Scientist: The target is a glycosyltransferase 2-like domain-containing protein.

Target sequence: MIYYITPYLTGNIGKAINKAIAVLPDDSWVCLRDTDTMFLLPDQPSMLEELVMSNPPFDVIGATCNRLGSGYQLFSNQINDDPDILNHIEYAKIAREYHKVSVEEVPFGTPLAGFFLLFRKSLWNEIPFEEKSIQFDLIFSRTLHEKGKRLGLMRGMYLFHIYRLGQINPQRSIHHLLHCHDHSKTI

Starting minibinder: MVVVVSIVKKGGKVKIETKEVPVEDAAAEEARNFLRYQLKNEEEAKRRKEFIKKLFEEYMKEYKKQQ

In silico complex, binder last:
């Protein structure tokens, strides 16, 4: 069974996430998402069911999105700040059709961003989240690679991610049209 | 069936709330949670609230077409 965990908190959230995971059944899958993300298609959770049923040879699986501080997990290696959700829904349909549930290996030294992390509770038992740093997702990815774990990227899983909405440039953003503060980044 | 887990702060305390939903409804449940959270920050985000409301309305219209 997949448990979809979202921490609707600000500040250091690692402790709260660890408490939520600790009480899950031992054979659970965790889909951890940031508060500023949305699934774009009704069947994206069904795609995750199909993936986990295949028993994938990856310890942690990430997703793609429209806005992020690095290009690796962007749909076309480019930030897409289109304010029209229908355009993002179309990109999600394209990603689903082209990639389906396939997972590519993430190169050693490349982190998975913490807006979406899919993993077995058994991995978390070995490598719980850091509780003292707001950079717990970066620390998690680094620890995973140092321990020889396999990180995967599900390119067919394209999410909407607000990510610093209303701020110029997480790296190359042009957000003068939105003028919003990204509250999920203060977590 | 899947389980949606929301970690929230109520009355200054961290609470873990769970809801079991059919897998086909999980994206809509998460979208409602997204909307509720994004609307709570009234002072900083008036323009963002209008954007988020419009986004959610368009999302749900499209969601219903795909079911």
């Amino acid at each position: 069974m997949i448990y979809y965990i979202t921490p609707y908190l600000t500040g250091n959230i690692g402790k709260a996430i660890n408490k939520a995971i600790a009480v899950l059944p031992d054979d659970s899958w965790v889909c951890l998402r940031d508060t500023d993300t949305m699934f774009l298609l009704p069947d994206q959770p069904s795609m995750l069911e199909e993936l986990v049923m295949s028993n994938p040879p990856f310890d942690v699986i990430g997703a793609t999105c429209n806005r992020l501080g690095s290009g690796y997990q962007l749909f076309s290696n480019q930030i897409n700040d289109d304010p029209d959700i229908l355009n993002h829904i179309e990109y999600a349909k394209i990603a689903r059709e082209y990639h389906k549930v396939s997972v590519e290996e993430v190169p050693f030294g490349t982190p998975l961003a913490g807006f979406f992390l899919l993993f077995r509770k058994s991995l978390w038992n070995e490598i719980p989240f850091e509780e003292k740093s707001i950079q717990f997702d970066l620390i998690f990815s680094r620890t995973l690679h140092e321990k020889g774990k396999r990180l995967g990227l599900m390119r067919g899983m394209y999410l909407f991610h607000i990510y610093r909405l209303g701020q110029i440039n997480p790296q190359r953003s042009i957000h003068h049209l939105l003028h919003c503060h990204d509250h999920s980044k203060t977590i | 069936m899947v389980v949606v887990v929301s970690i929230v702060k109520k009355g200054g305390k961290v609470k873990i709330e769970t809801k079991e939903v059919p897998v086909e409804d999980a994206a809509a449940e998460e979208a409602r949670n997204f909307l509720r959270y994004q609307l709570k920050n009234e002072e900083e985000a008036k323009r963002r609230k209008e954007f988020i409301k419009k986004l959610f309305e368009e999302y749900m219209k499209e969601y219903k077409k795909q079911q």

All structures and binding changes here are computed, and none is confirmed by measurement.

How do you rate p.Glu30Met? In the binder's first helix, Glu30 forms a salt bridge with target Arg33 and touches Phe39.

Colleague: Most likely beneficial, by prediction, so it becomes the running best. Methionine keeps both neighbours and adds target Tyr4. A flexible, nonpolar chain between these aromatic rings probably outweighs the lost salt bridge.

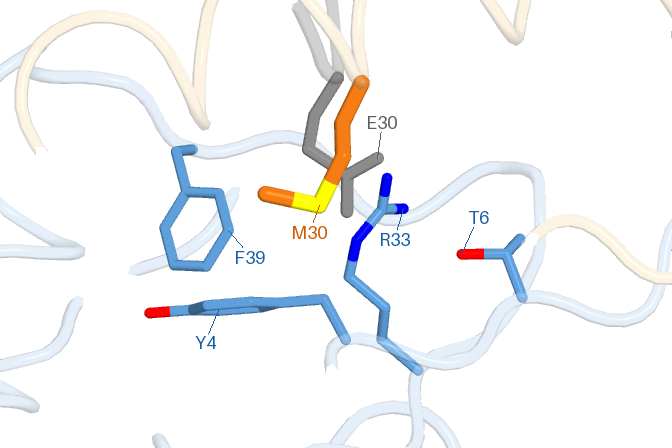
p.Glu30Met, old side chain gray and new orange, with target Tyr4, Arg33 and Phe39 in blue. Throughout, dashed lines are the polar contacts of just the one model drawn; the text goes by what most predictions agree on, which may be fewer bonds.

Scientist: Should I expect p.Val4Ser/p.Val5Phe/p.Arg48Lys to boost binding? On the binder's first strand, Val4 grazes target Tyr4, while Val5 touches target Ile5 and pairs with the target's backbone. Binder Arg48, in the second helix, grazes target Ile162.

Colleague: No, expect a decline, so the variant is dropped. Phe5 keeps the backbone bonds and reaches target Tyr3, Val23 and Leu24, and Lys48 meets target Leu165. Contacts fade elsewhere, perhaps through crowding, but no single mutation can be blamed.

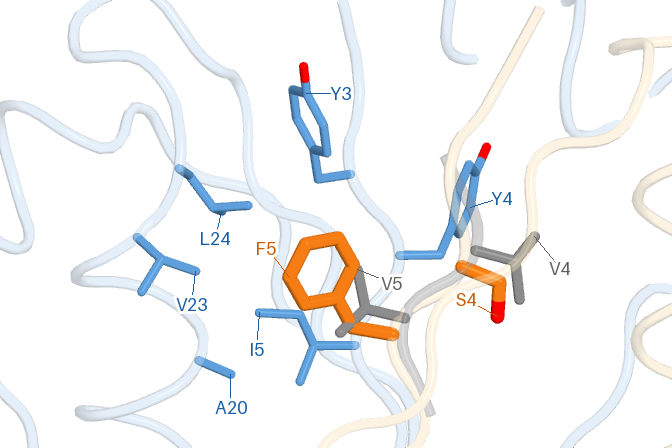
p.Val4Ser/p.Val5Phe with target Tyr3, Tyr4, Ile5, Val23 and Leu24.

Scientist: Is p.Val2Leu enhancing, neutral or detrimental? This first-strand valine rests against target Tyr4.

Colleague: Strongly detrimental in the prediction, so valine stays. The variant has no reliable modelled placement, which leaves poor room for the longer side chain as only a guess.

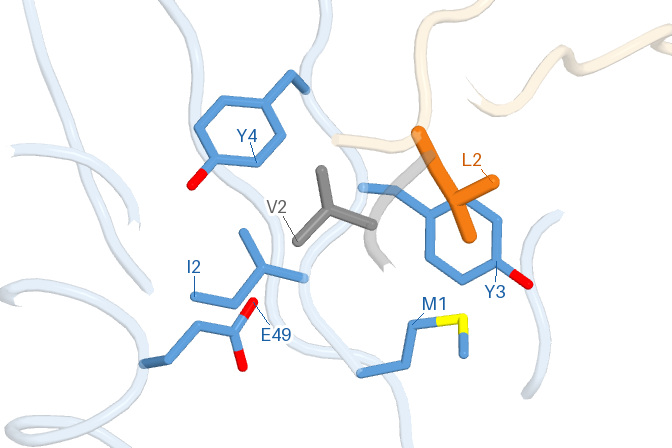
p.Val2Leu with target Ile2, Tyr4 and Glu49.

Scientist: Good or bad for binding: p.Ile52Leu? This second-helix isoleucine contacts target Met38 and Ile162.

Colleague: Neither, as modelled, and it is set aside. Leucine only skims target Ile162 and Leu165, but binder Arg48 gains a hydrogen bond to the latter's backbone, possibly compensating.

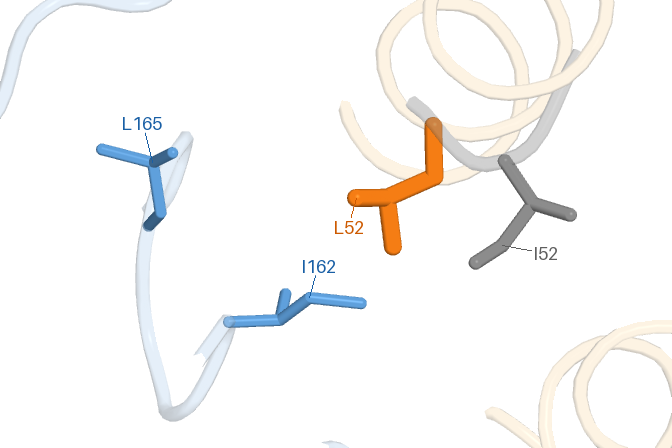
p.Ile52Leu with target Ile162 and Leu165, the old binder overlaid on the new pose.

Scientist: Is p.Tyr63Lys neutral? This tyrosine, late in the second helix, lies against target Pro42.

Colleague: Yes, it is predicted neutral, and the running best stands. Lysine hardly reaches the proline, suggesting that the ring contact is dispensable.

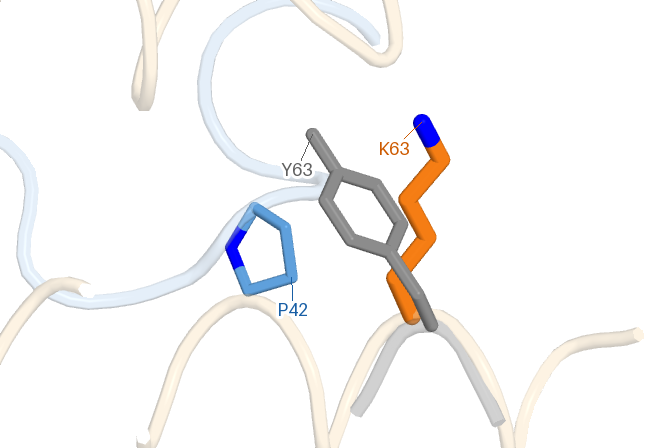
p.Tyr63Lys with target Pro42.

Scientist: Rate p.Leu55Ile, where the second helix touches target Leu40.

Colleague: Most likely neutral, by computation, so leucine remains. Isoleucine sits against target Met38 and Ile85, apparently trading one hydrophobic fit for another.

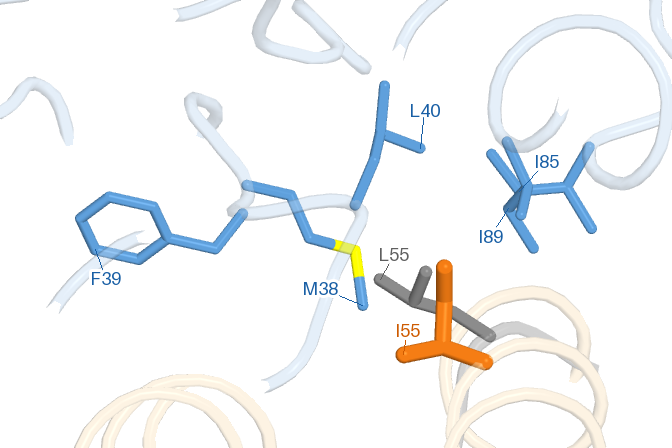
p.Leu55Ile with target Met38, Leu40 and Ile85.

Scientist: Should p.Glu58Lys boost binding? This second-helix glutamate leans on target Leu86 and Ile89.

Colleague: Yes, a boost is predicted, and it joins the running best. Lysine forms a salt bridge with target Asp84 and touches Ile85. Offering that acidic residue a positive partner probably explains the gain.

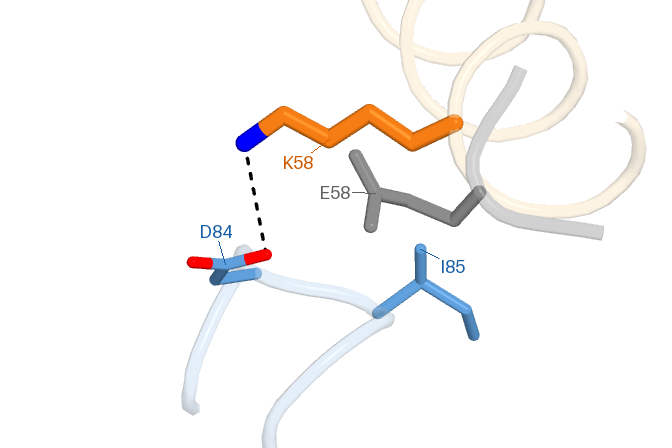
p.Glu58Lys with target Asp84 and Ile85, the old binder overlaid on the new pose.

Scientist: Classify p.Lys9Trp/p.Met30Leu/p.Tyr63Trp: enhancing, neutral or detrimental? Binder Lys9, on the first strand, skims target Tyr8 and Leu9. Binder Met30 contacts target Tyr4, Arg33 and Phe39, and binder Tyr63 meets target Pro42.

Colleague: Detrimental, as computed, so none is kept. Each new residue has the same partners as the old, although binder Gln38 loses target Tyr8. The contacts don't reveal which mutation is responsible.

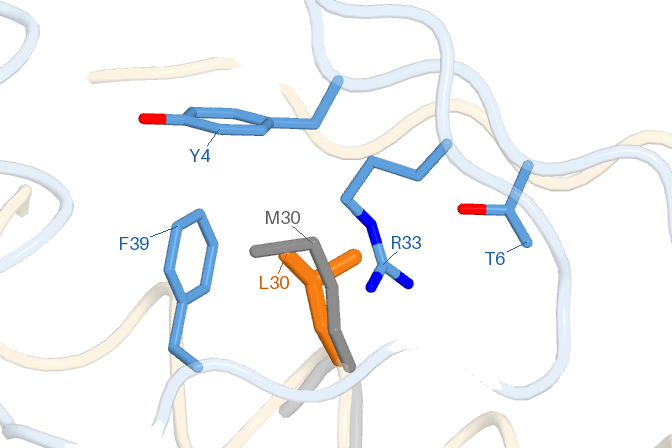
p.Met30Leu with target Tyr4, Arg33 and Phe39.

Scientist: Good or bad: p.Tyr37Val? This first-helix tyrosine rests on target Tyr8.

Colleague: Neither, in the prediction, and tyrosine stays. Valine still reaches target Tyr8, so a small nonpolar group seems sufficient.

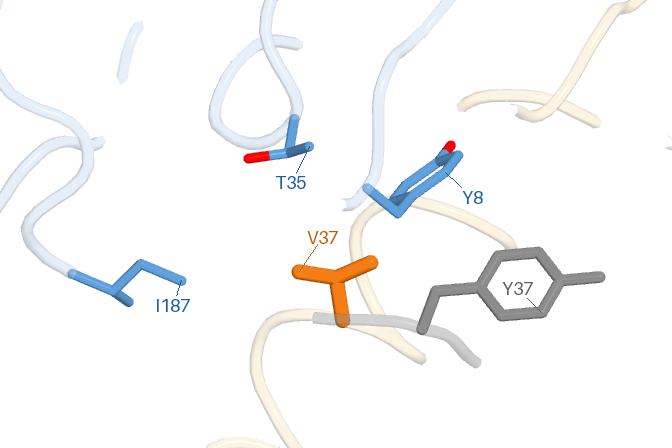
p.Tyr37Val with target Tyr8 and Thr35.

Scientist: Is p.Leu55Val neutral? The leucine now contacts target Met38, Ile85 and Phe160.

Colleague: No, it is predicted detrimental and is discarded. Valine keeps only target Ile85, probably being too short to span this hydrophobic patch.

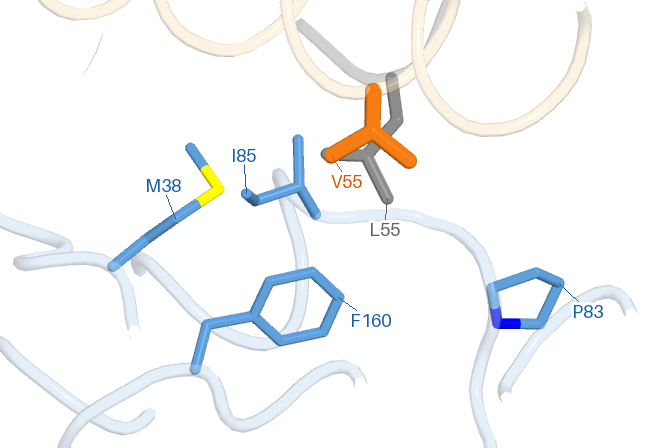
p.Leu55Val with target Met38, Ile85 and Phe160.

Scientist: Rate p.Val4Ile/p.Arg48Asn/p.Ile52Leu. Binder Val4 grazes target Tyr4. Binder Arg48 touches target Arg164 and Gln167 and hydrogen-bonds to the Leu165 backbone, while binder Ile52 skims target Ile162 and Leu165.

Colleague: Most likely beneficial, as modelled, making this variant the running best. Ile4 remains peripheral, but Asn48 and Leu52 both meet target Ile174, and binder Gln38 gains a hydrogen bond to the backbone of target Thr35. The helices may settle more favorably. No mutation earns sole credit, and p.Ile52Leu alone looks neutral in the earlier design.

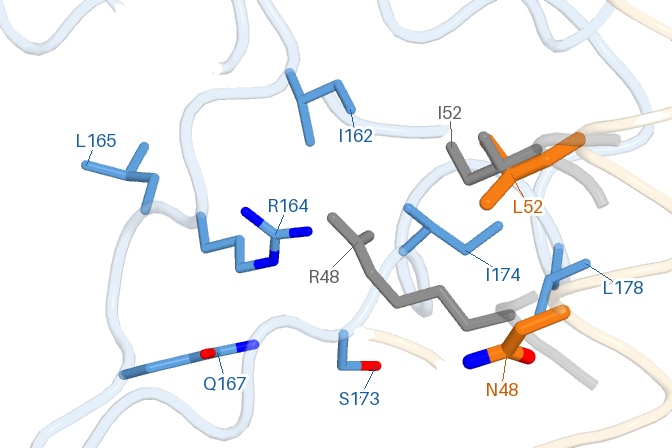
p.Arg48Asn/p.Ile52Leu with target Arg164, Leu165 and Ile174.

Scientist: Should I expect a boost from p.Tyr63Arg? The tyrosine still lies against target Pro42.

Colleague: No, expect a decline, so tyrosine is retained. Arginine also touches the proline, and the contacts don't explain why it fares worse when lysine is tolerated.

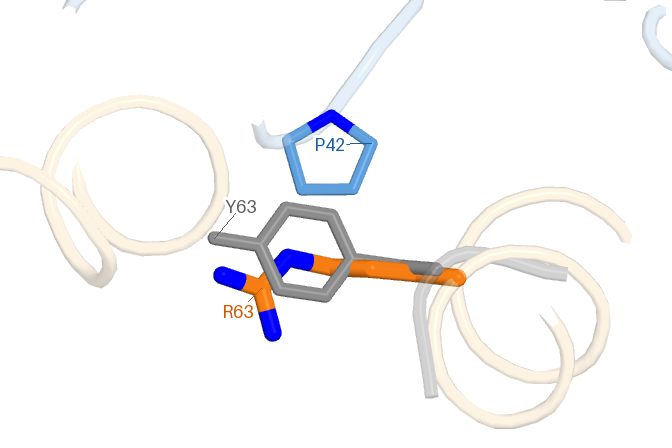
p.Tyr63Arg with target Pro42.

Scientist: How would you classify p.Leu55Val on this running best, where leucine touches target Ile85 and Phe160?

Colleague: Detrimental to predicted affinity, so leucine stays. Valine loses target Phe160, and binder Asn48 and Phe51 both lose target Ile174. Shortening this side chain may also unsettle its helix neighbours.

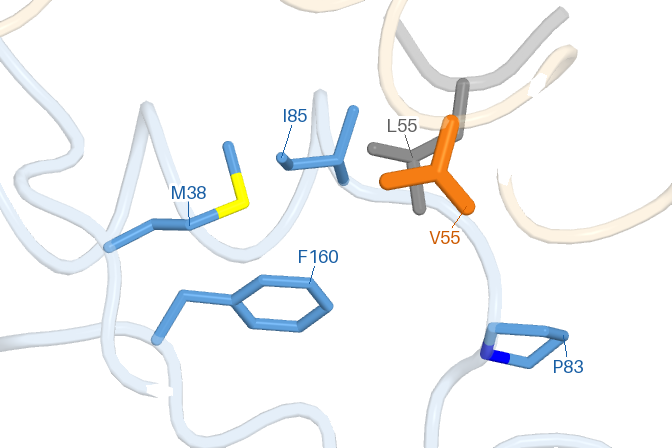
p.Leu55Val with target Pro83, Ile85 and Phe160.

Scientist: Good or bad: p.Lys9Gly/p.Val23Ala/p.Phe51Met? Binder Lys9 skims target Tyr8 and Leu9, and binder Val23, in the first helix, touches target Pro45. Binder Phe51, in the second, nestles among target Pro83, Ile174, Leu177 and Leu178.

Colleague: Bad, by prediction, and the running best stands. Gly9 stays marginal, Ala23 only brushes the area around target Pro45, and Met51 leaves the hydrophobic cluster, just grazing target Leu165. Lost packing is a plausible cause, though glycine could also loosen the strand, and the effects can't be separated.

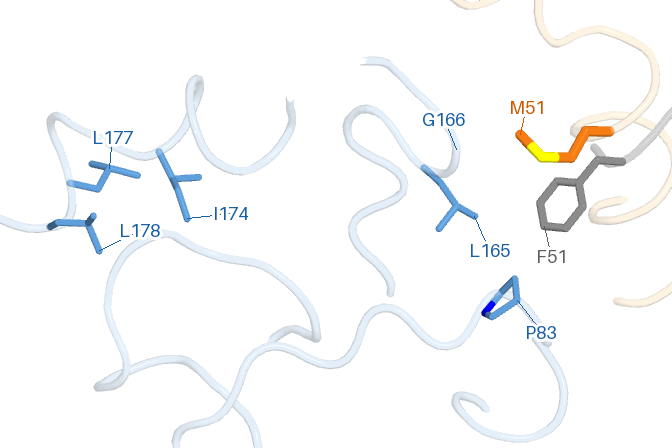
p.Phe51Met with target Pro83, Ile174, Leu177 and Leu178.

Scientist: Is p.Ala27Met neutral? This first-helix alanine sits against target Phe39 and Pro45.

Colleague: No, its computed effect is detrimental, so alanine remains. Methionine extends along target Phe39 through Pro42, but binder Phe34 loses target Met38, and binder Gln38 loses its bond to target Thr35. The extra bulk may displace the helix.

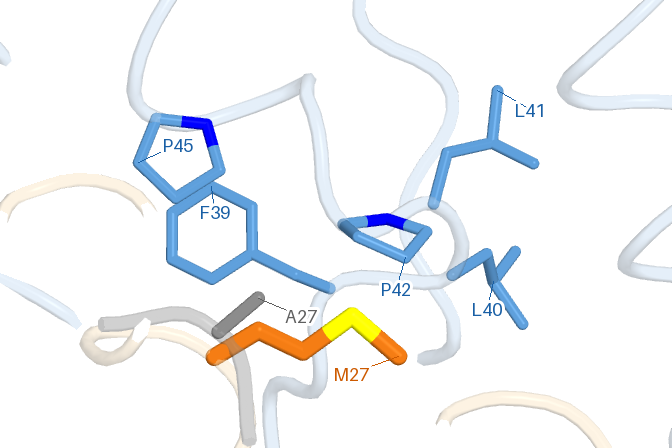
p.Ala27Met with target Phe39, Leu40, Leu41, Pro42 and Pro45.

Scientist: Rate p.Val3Ile. This first-strand valine touches target Tyr3 and makes backbone hydrogen bonds with Ile2 and Tyr4.

Colleague: Most likely neutral, by prediction, and not carried forward. Isoleucine adds a contact with target Met1 but loses the Ile2 bond, which may even out.

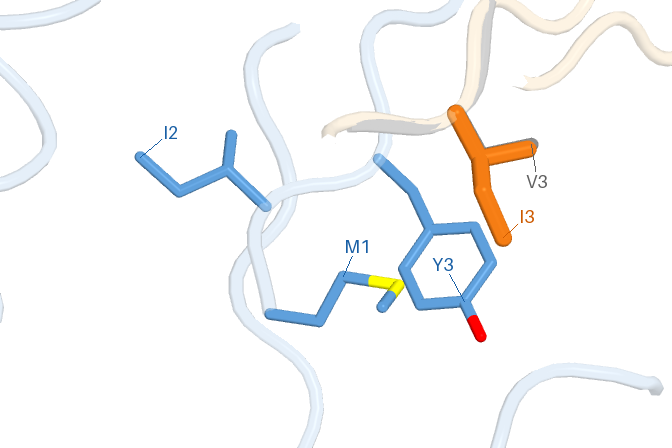
p.Val3Ile with target Met1, Ile2 and Tyr3.

Scientist: Should p.Glu42Asp boost binding? This first-helix glutamate scarcely reaches target Ser173 and Ile174.

Colleague: No, expect no change, so glutamate stays. Aspartate has no lasting target contact, and the position probably contributes little. The bond from binder Gln38 to target Thr35 disappears here too, so its loss need not be costly.

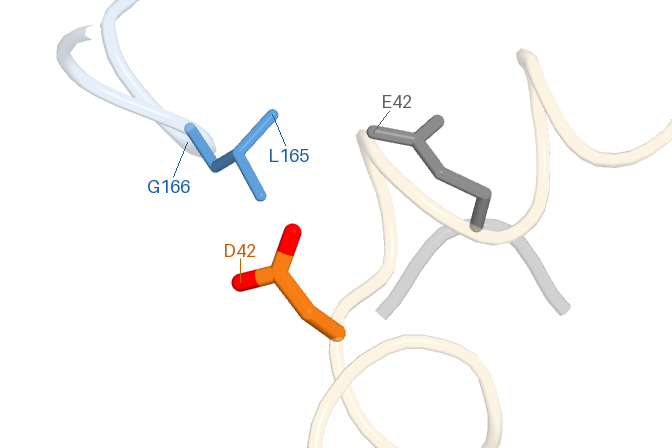
p.Glu42Asp with target Leu165 and Gly166, the old binder overlaid on the new pose.

Scientist: Which design is best overall?

Colleague: The one carrying p.Val4Ile/p.Glu30Met/p.Arg48Asn/p.Ile52Leu/p.Glu58Lys. It is predicted to bind far better than the start, with a confidently modelled interface.

Final sequence: MVVIVSIVKKGGKVKIETKEVPVEDAAAEMARNFLRYQLKNEEEAKRNKEFLKKLFEKYMKEYKKQQ

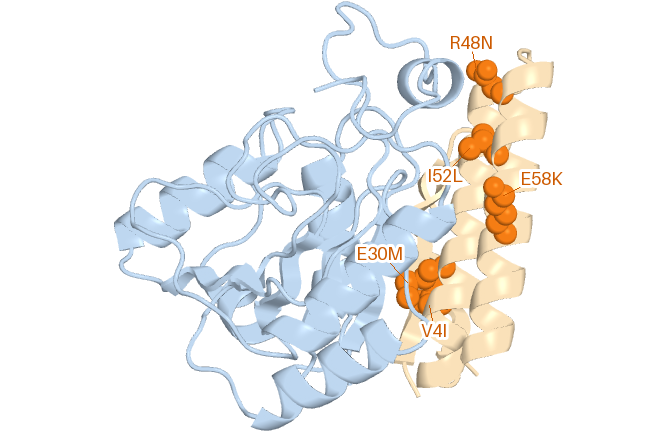
The final complex, with the target pale blue, the binder pale orange and the changed side chains as orange spheres.

Scientist: What does this target want from a binder?

Colleague: The predictions favor a strand whose Val3, Val5 and Ile7 pair with the target's N-terminal backbone, beside helices with largely hydrophobic faces. On the first helix, they favor a small residue at 27 and methionine at 30, against target Tyr4 and Phe39. On the second, they favor a leucine-sized group at 55 and lysine at 58, facing target Asp84. Binder Asn48, Phe51 and Leu52 appear to suit the patch around target Ile174, although that evidence comes from combined mutations. Binder Phe34 and Tyr59 also contact the target broadly, but no variant tests them.

The predictions argue against leucine at binder position 2 above all, and against methionine at 27, valine at 55 and arginine at 63. Side chains sized to their site appear to matter more than simply touching more of the target.